# Shaping a minibinder against a DUF4365 protein

Our target is a DUF4365 domain-containing protein from Streptosporangiaceae: MGTLDTSACKEWFSVSYVQALAYAAGYTVMIDTVDHLGVDLEIKDRAMRVDVQMKCTEESAAAEDYLSYNLDVRTYNLLSDPGRNVPAYLFVVEVPELRENWISALEDGIHLRKCGYFANMSLLPPTGNRVTKSVRLSRTNKLTVESLDRLMKEARGMA

We start from this 63-residue minibinder: MVLKFSKKQRKEFLEMLKQDNAKQTEKLKKSGKISPEEVKAFQQIYSEFIKDFAEAFKELDNN

The site combines a helical face, including target W12, Q19, A20 and Y23, with a hairpin whose strands turn at target E107 and D108. The binder opens with a short strand that pairs, backbone to backbone, with target I110 and L112. Its first helix passes over target Y23 and Q19, and its second runs from target L4 and W12 to the hairpin's tip.

Every structure and outcome here is computed, and none is measured. Each variant makes one or more swaps in the running best, which at first is the starting design.

## K4Y

We begin with K4Y, just after the binder's strand, and the score rates it about level. Lysine forms a salt bridge with target D108. Tyrosine gives that up but lies against target D108 and G109, so packing may compensate for the lost charge pair. We keep K4.

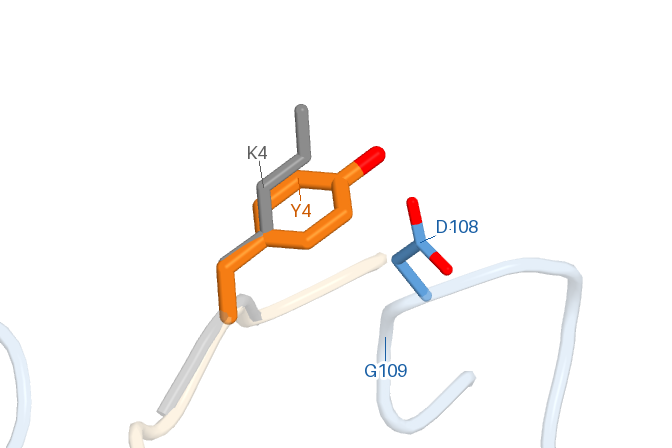
K4Y beside target D108 and G109, with the old side chain gray, the new one orange and target residues blue. Dashes in these pictures mark polar contacts in a single prediction; the text follows the consensus of the predictions, so the two can differ.

## R10F

With R10F, in the first helix, the variant is expected to be a far weaker binder. Arginine only grazes target D108, yet with phenylalanine the binder cannot be placed reliably. So slight a contact does not explain so large a loss.

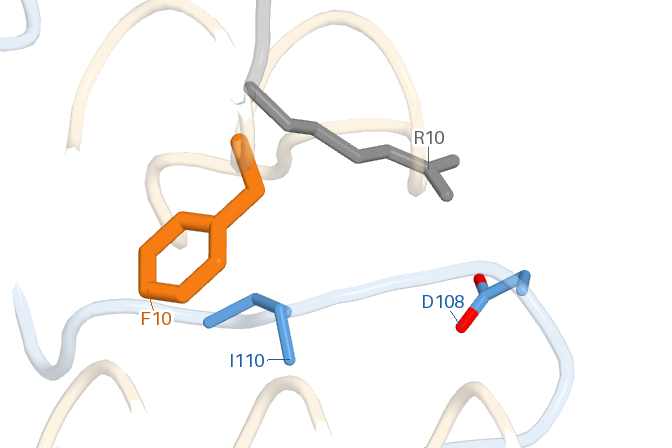
R10F near target D108 and I110.

## E59P

E59P, late in the second helix, is far inferior by the score. Glutamate rests on target A105, while proline makes no lasting contact. The interface also shifts elsewhere: binder L3 leaves target A24, and binder D52 leaves target I103. Proline lacks the backbone hydrogen that a helix uses, so it plausibly distorts this end.

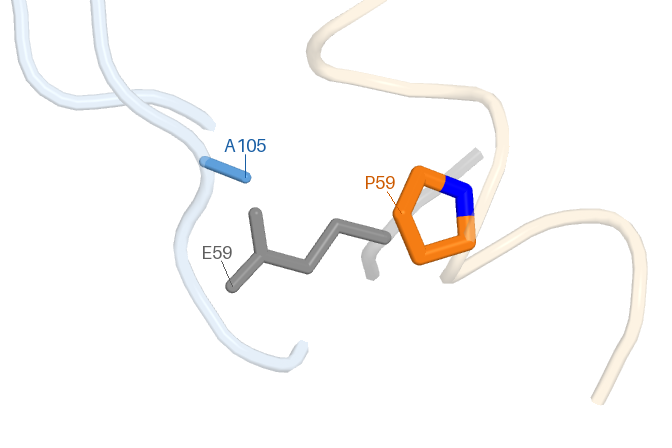
E59P beside target A105.

## L3K/E37P/F49E

Next comes L3K/E37P/F49E, expected to be a much weaker binder. In the strand, L3 sits against target A20 and A24. In the second helix, F49 nestles among target W12, F13, R99 and W102, while E37 has no steady partner. The variant finds no dependable pose. Putting charges into largely nonpolar sites is a likely cause, though the proline may contribute.

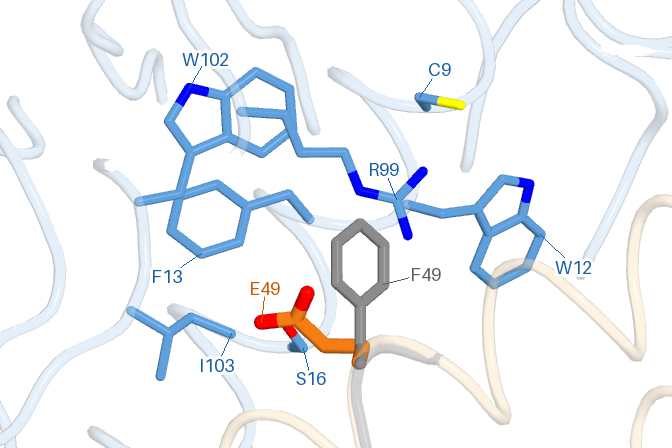
F49E, laid onto the earlier design's pose, among target W12, F13, R99 and W102.

## K4R/F13M/E59K

The score finds K4R/F13M/E59K inferior. Arginine preserves the salt bridge to target D108, and K59 still meets target A105. In the first helix, methionine keeps the ring's contacts with target A20 and Y23 but misses Q19. Reduced coverage of that helix may be the cost, but the swaps are not tested separately.

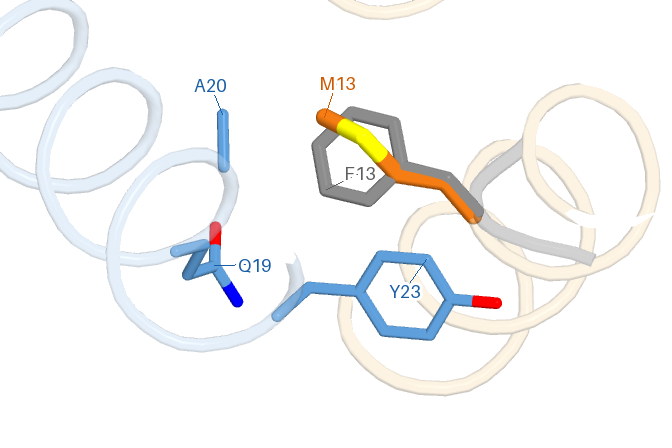
F13M against target Q19, A20 and Y23.

## L60H

L60H, at the end of the second helix, is expected to give a far weaker binder. Leucine covers target A105, D108 and G109 at the hairpin's tip. Histidine instead hydrogen-bonds to the backbone of target L106 and E107, and binder L3 slips off target A24. These polar bonds seem a poor exchange for the leucine's fit.

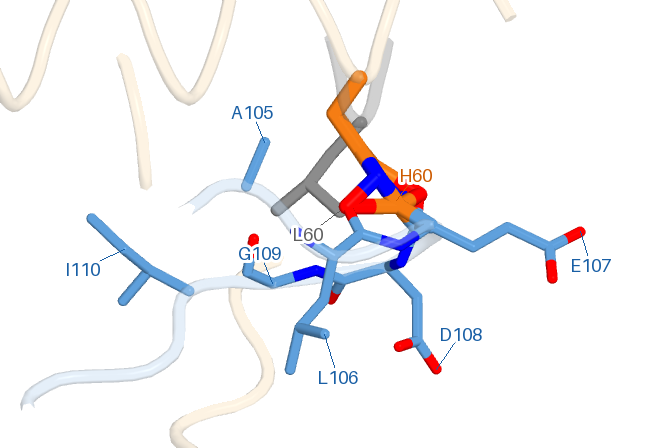
L60H at the target hairpin, A105 through I110.

## K4Y/A41V/F53V

Together, K4Y/A41V/F53V are far inferior by the score. K4Y was neutral alone, which points us to the second helix. There F53 reaches target S16, I103, I110 and L112, whereas valine only brushes the isoleucines. V41 also loses the alanine's contact with target L4. A hollow left by the missing ring is a reasonable suspect, though either valine could matter.

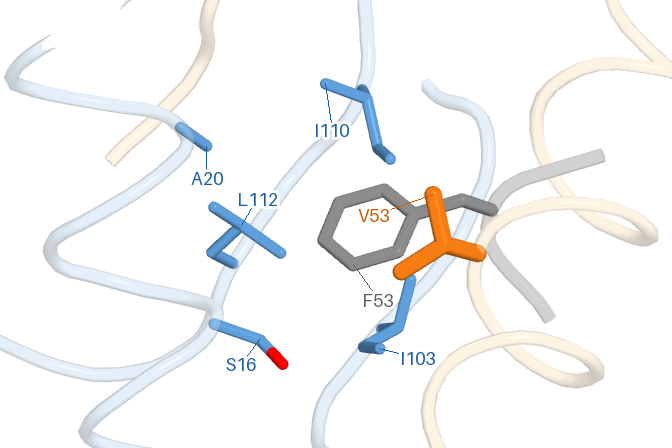
F53V among target S16, A20, I103, I110 and L112.

## F5Y/L60S/N63S

For F5Y/L60S/N63S, we expect a much weaker binder. In the loop after the strand, tyrosine stays on target Y23 and A24 but trades packing on A20 for a bond to its backbone. Serine 60 replaces the leucine's hairpin packing with a bond to the backbone of target G109. The binder's last residue hardly reaches target E107 in either form. The pattern echoes L60H, suggesting that losing leucine contributes.

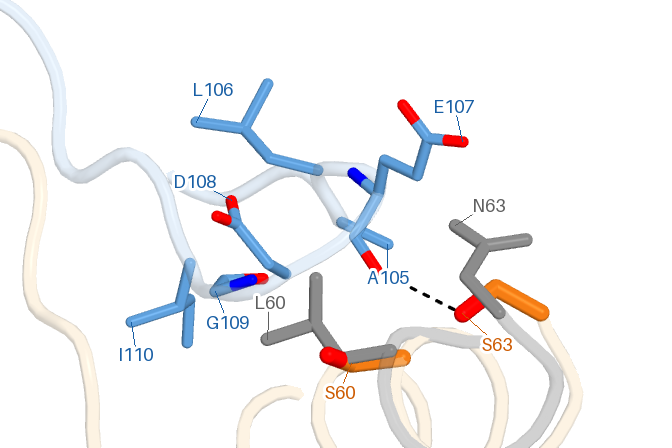
L60S/N63S beside target A105 through I110.

## E38A

E38A, early in the second helix, leaves the score essentially unchanged. Glutamate only skims target L4, and alanine has no lasting contact, so there appears to be little to lose. The running best stays as it is.

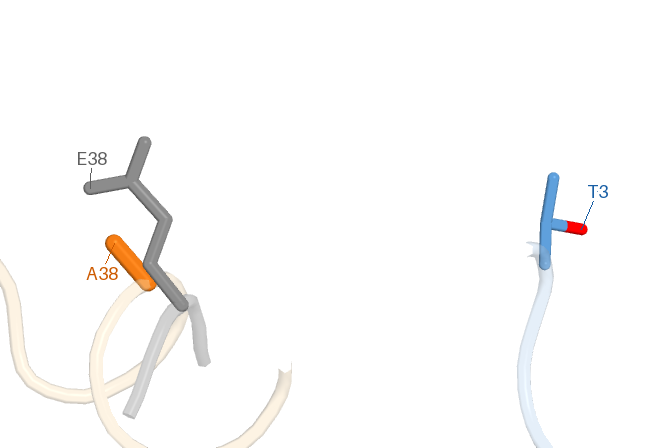
E38A near target T3.

## L28I

L28I, in the first helix, is expected to bind about as well as the running best. Leucine has no steady partner here, while isoleucine reaches target V34. That added nonpolar contact brings no clear benefit, and the swap is not kept.

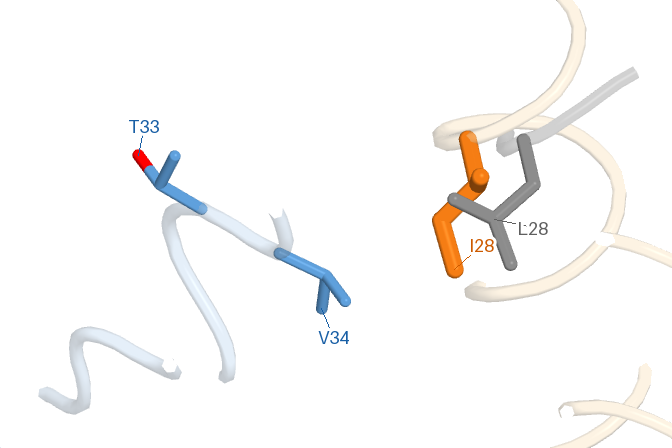
L28I beside target T33 and V34.

## Y46M

Y46M, midway along the second helix, is superior by the score. Tyrosine hydrogen-bonds to target Q19, whereas methionine leans on target W12. Binder F49 now reaches target I103 as well, although binder D20 loses its own bond to target Q19. A flexible, nonpolar chain may settle beside the tryptophan well enough to outweigh those lost bonds. This becomes the running best.

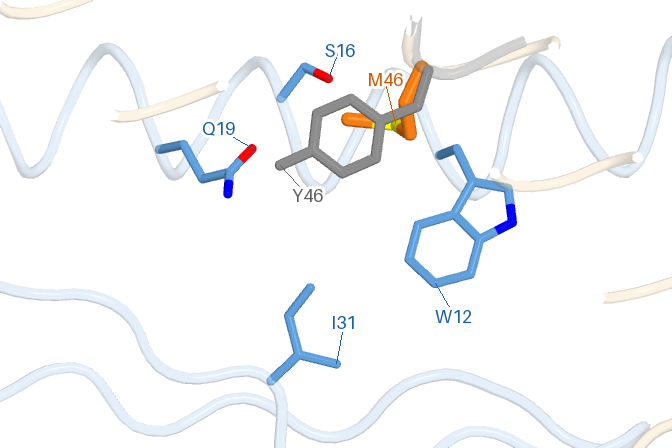
Y46M among target W12, S16, Q19 and I31.

## M1L

M1L, at the start of the strand, is expected to make a weaker binder. Both side chains touch target Y17, L21 and L112, and the backbone bond to L112 survives. The backbone bond to target K114 does not. Perhaps branched leucine fits less easily and nudges the strand's end away. We keep M1.

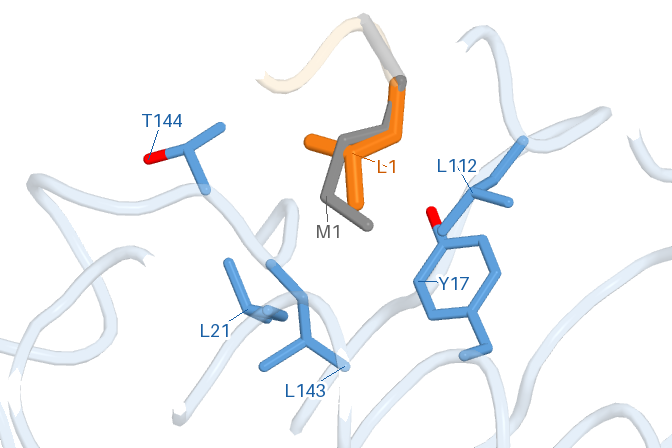
M1L among target Y17, L21, L112 and L143.

## V2I

One step along the strand, V2I roughly ties with the running best by the score. Isoleucine retains the valine's contacts with target G109 and H111 and adds L106. Both are beta-branched residues that suit a strand, which may be why they serve equally. Valine stays.

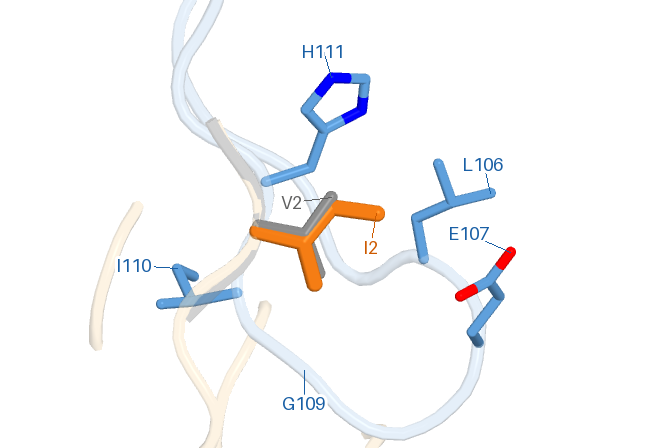
V2I beside target L106, G109 and H111.

## Q44D

With Q44D, in the second helix, expected binding is about the same. In the running best, glutamine lies against target L4, and the shorter aspartate loses that contact. It apparently contributes little, and we move on with Q44.

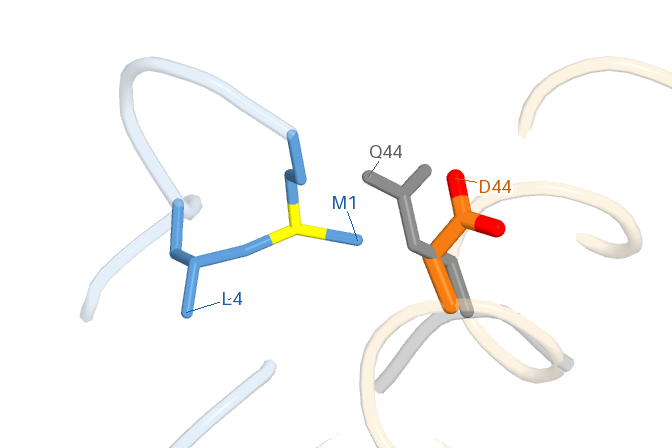
Q44D near target M1 and L4.

## L28M/F42N/E59V

L28M/F42N/E59V is expected to be a stronger binder. At position 42 in the second helix, a ring resting on target W12 gives way to an asparagine that hydrogen-bonds to it. Valine 59 keeps the contact with target A105, while methionine 28 drops the contact that leucine now makes with target V34. Elsewhere, binder Q24 gains target W12 and binder D20 regains its bond to target Q19, though binder Q9 loses its backbone bond to target Y23.

A polar partner for the tryptophan's ring NH could help, as could a nonpolar neighbor for the alanine, but we cannot divide the credit. All three swaps join Y46M in the running best.

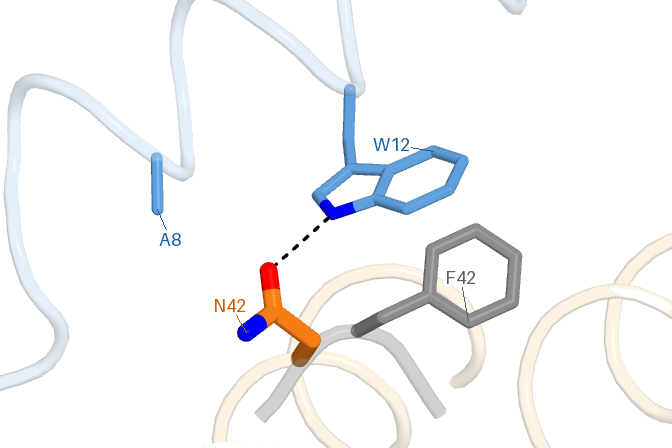
F42N beside target A8 and W12.

## Q9K/M16D/L60G

By the score, Q9K/M16D/L60G is far inferior. In the first helix, lysine keeps the glutamine's contact with target Y23, but aspartate loses the methionine's contact with target Q19. Glycine 60 has no side chain to cover the hairpin, and binder L3 again leaves target A24. This resembles the earlier swaps of L60, although aspartate, a poor helix former, may add to the loss.

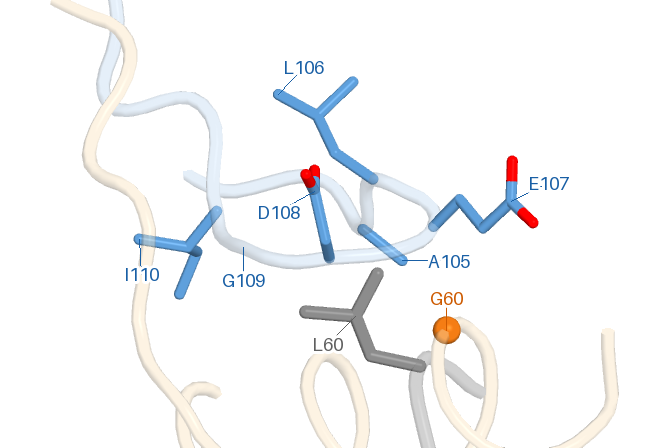
L60G at target A105 through I110.

## Q24R/I45L/L60M

The variant Q24R/I45L/L60M is expected to be a far weaker binder. Arginine 24 still meets target W12 and I31, and leucine 45 still meets target L4, A8, C9 and W12. Methionine 60 stays on target A105 and G109 but exchanges D108 for I110, and binder K4 loses its salt bridge to target D108. Position 60 may need leucine's shape as well as its nonpolar character, though the other swaps could share responsibility.

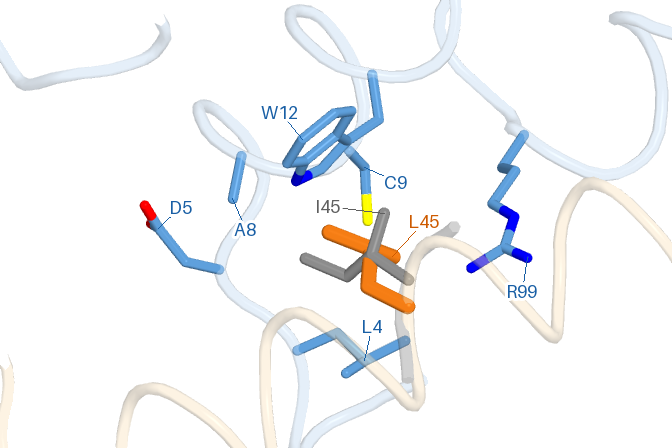
I45L among target L4, A8, C9 and W12.

## M1L/M16Q/F49A

M1L/M16Q/F49A comes out inferior by the score. Leucine 1 again lacks the backbone bond to target K114, and glutamine 16 loses the methionine's hold on target Q19. Alanine 49 gives up the ring's broad contact with target W12, F13, W102 and their neighbors, scarcely reaching target S16. Since M1L is already unfavorable alone, we cannot say how much the missing ring costs.

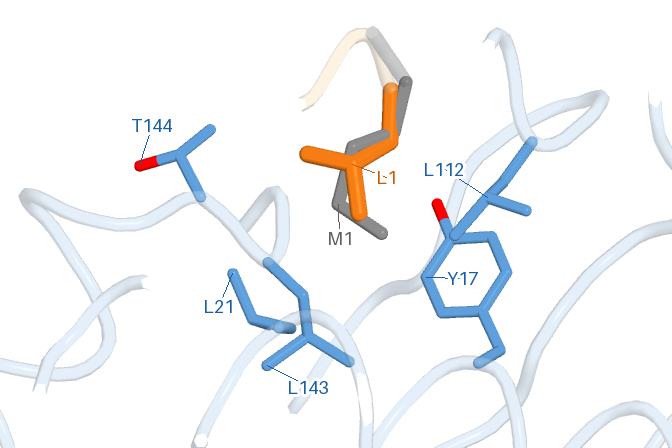
M1L beside target Y17, L21 and L112.

## The final design: L28M/F42N/Y46M/E59V

The overall best carries L28M/F42N/Y46M/E59V. Its interface is confidently modelled, and it is expected to be a far stronger binder than the starting design.

Here is its sequence: MVLKFSKKQRKEFLEMLKQDNAKQTEKMKKSGKISPEEVKANQQIMSEFIKDFAEAFKVLDNN

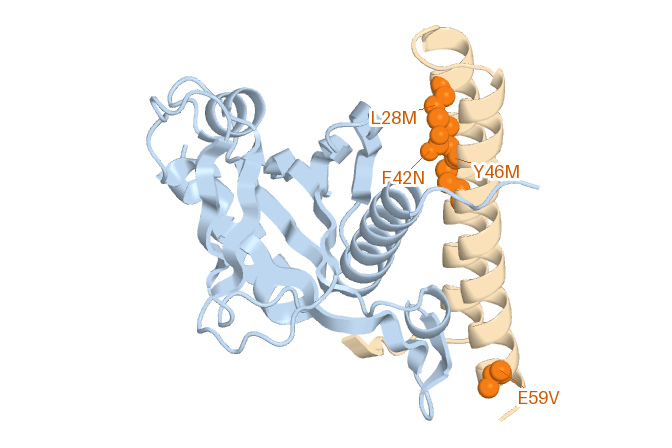
The final complex, with the target pale blue, the binder pale orange and the side chains that differ from the start as orange spheres.

## What this target wants

The predictions favor a binder that holds the target hairpin with both a paired strand and a helix. In the strand, they prefer methionine to leucine at position 1 and accept valine or isoleucine at 2, with nonpolar L3 facing target A20 and A24. At the helix's end they favor leucine at 60. Every variant replacing it fares far worse, although only histidine is tested alone.

Large nonpolar side chains appear to carry the middle of the interface, namely binder F13, F49 and F53, though that evidence comes from combined swaps. Beside target W12, the predictions favor methionine over tyrosine at binder position 46. They also favor a hydrogen-bonding asparagine at 42 when it comes with M28 and V59. Binder positions 4, 38 and 44 tolerate the single swaps tried.

They argue against proline at binder position 59, phenylalanine at 10 and, more tentatively, charged or small residues at the nonpolar anchors. Nor does an extra hydrogen bond guarantee a gain: at the hairpin's tip, the predictions favor keeping the close nonpolar fit.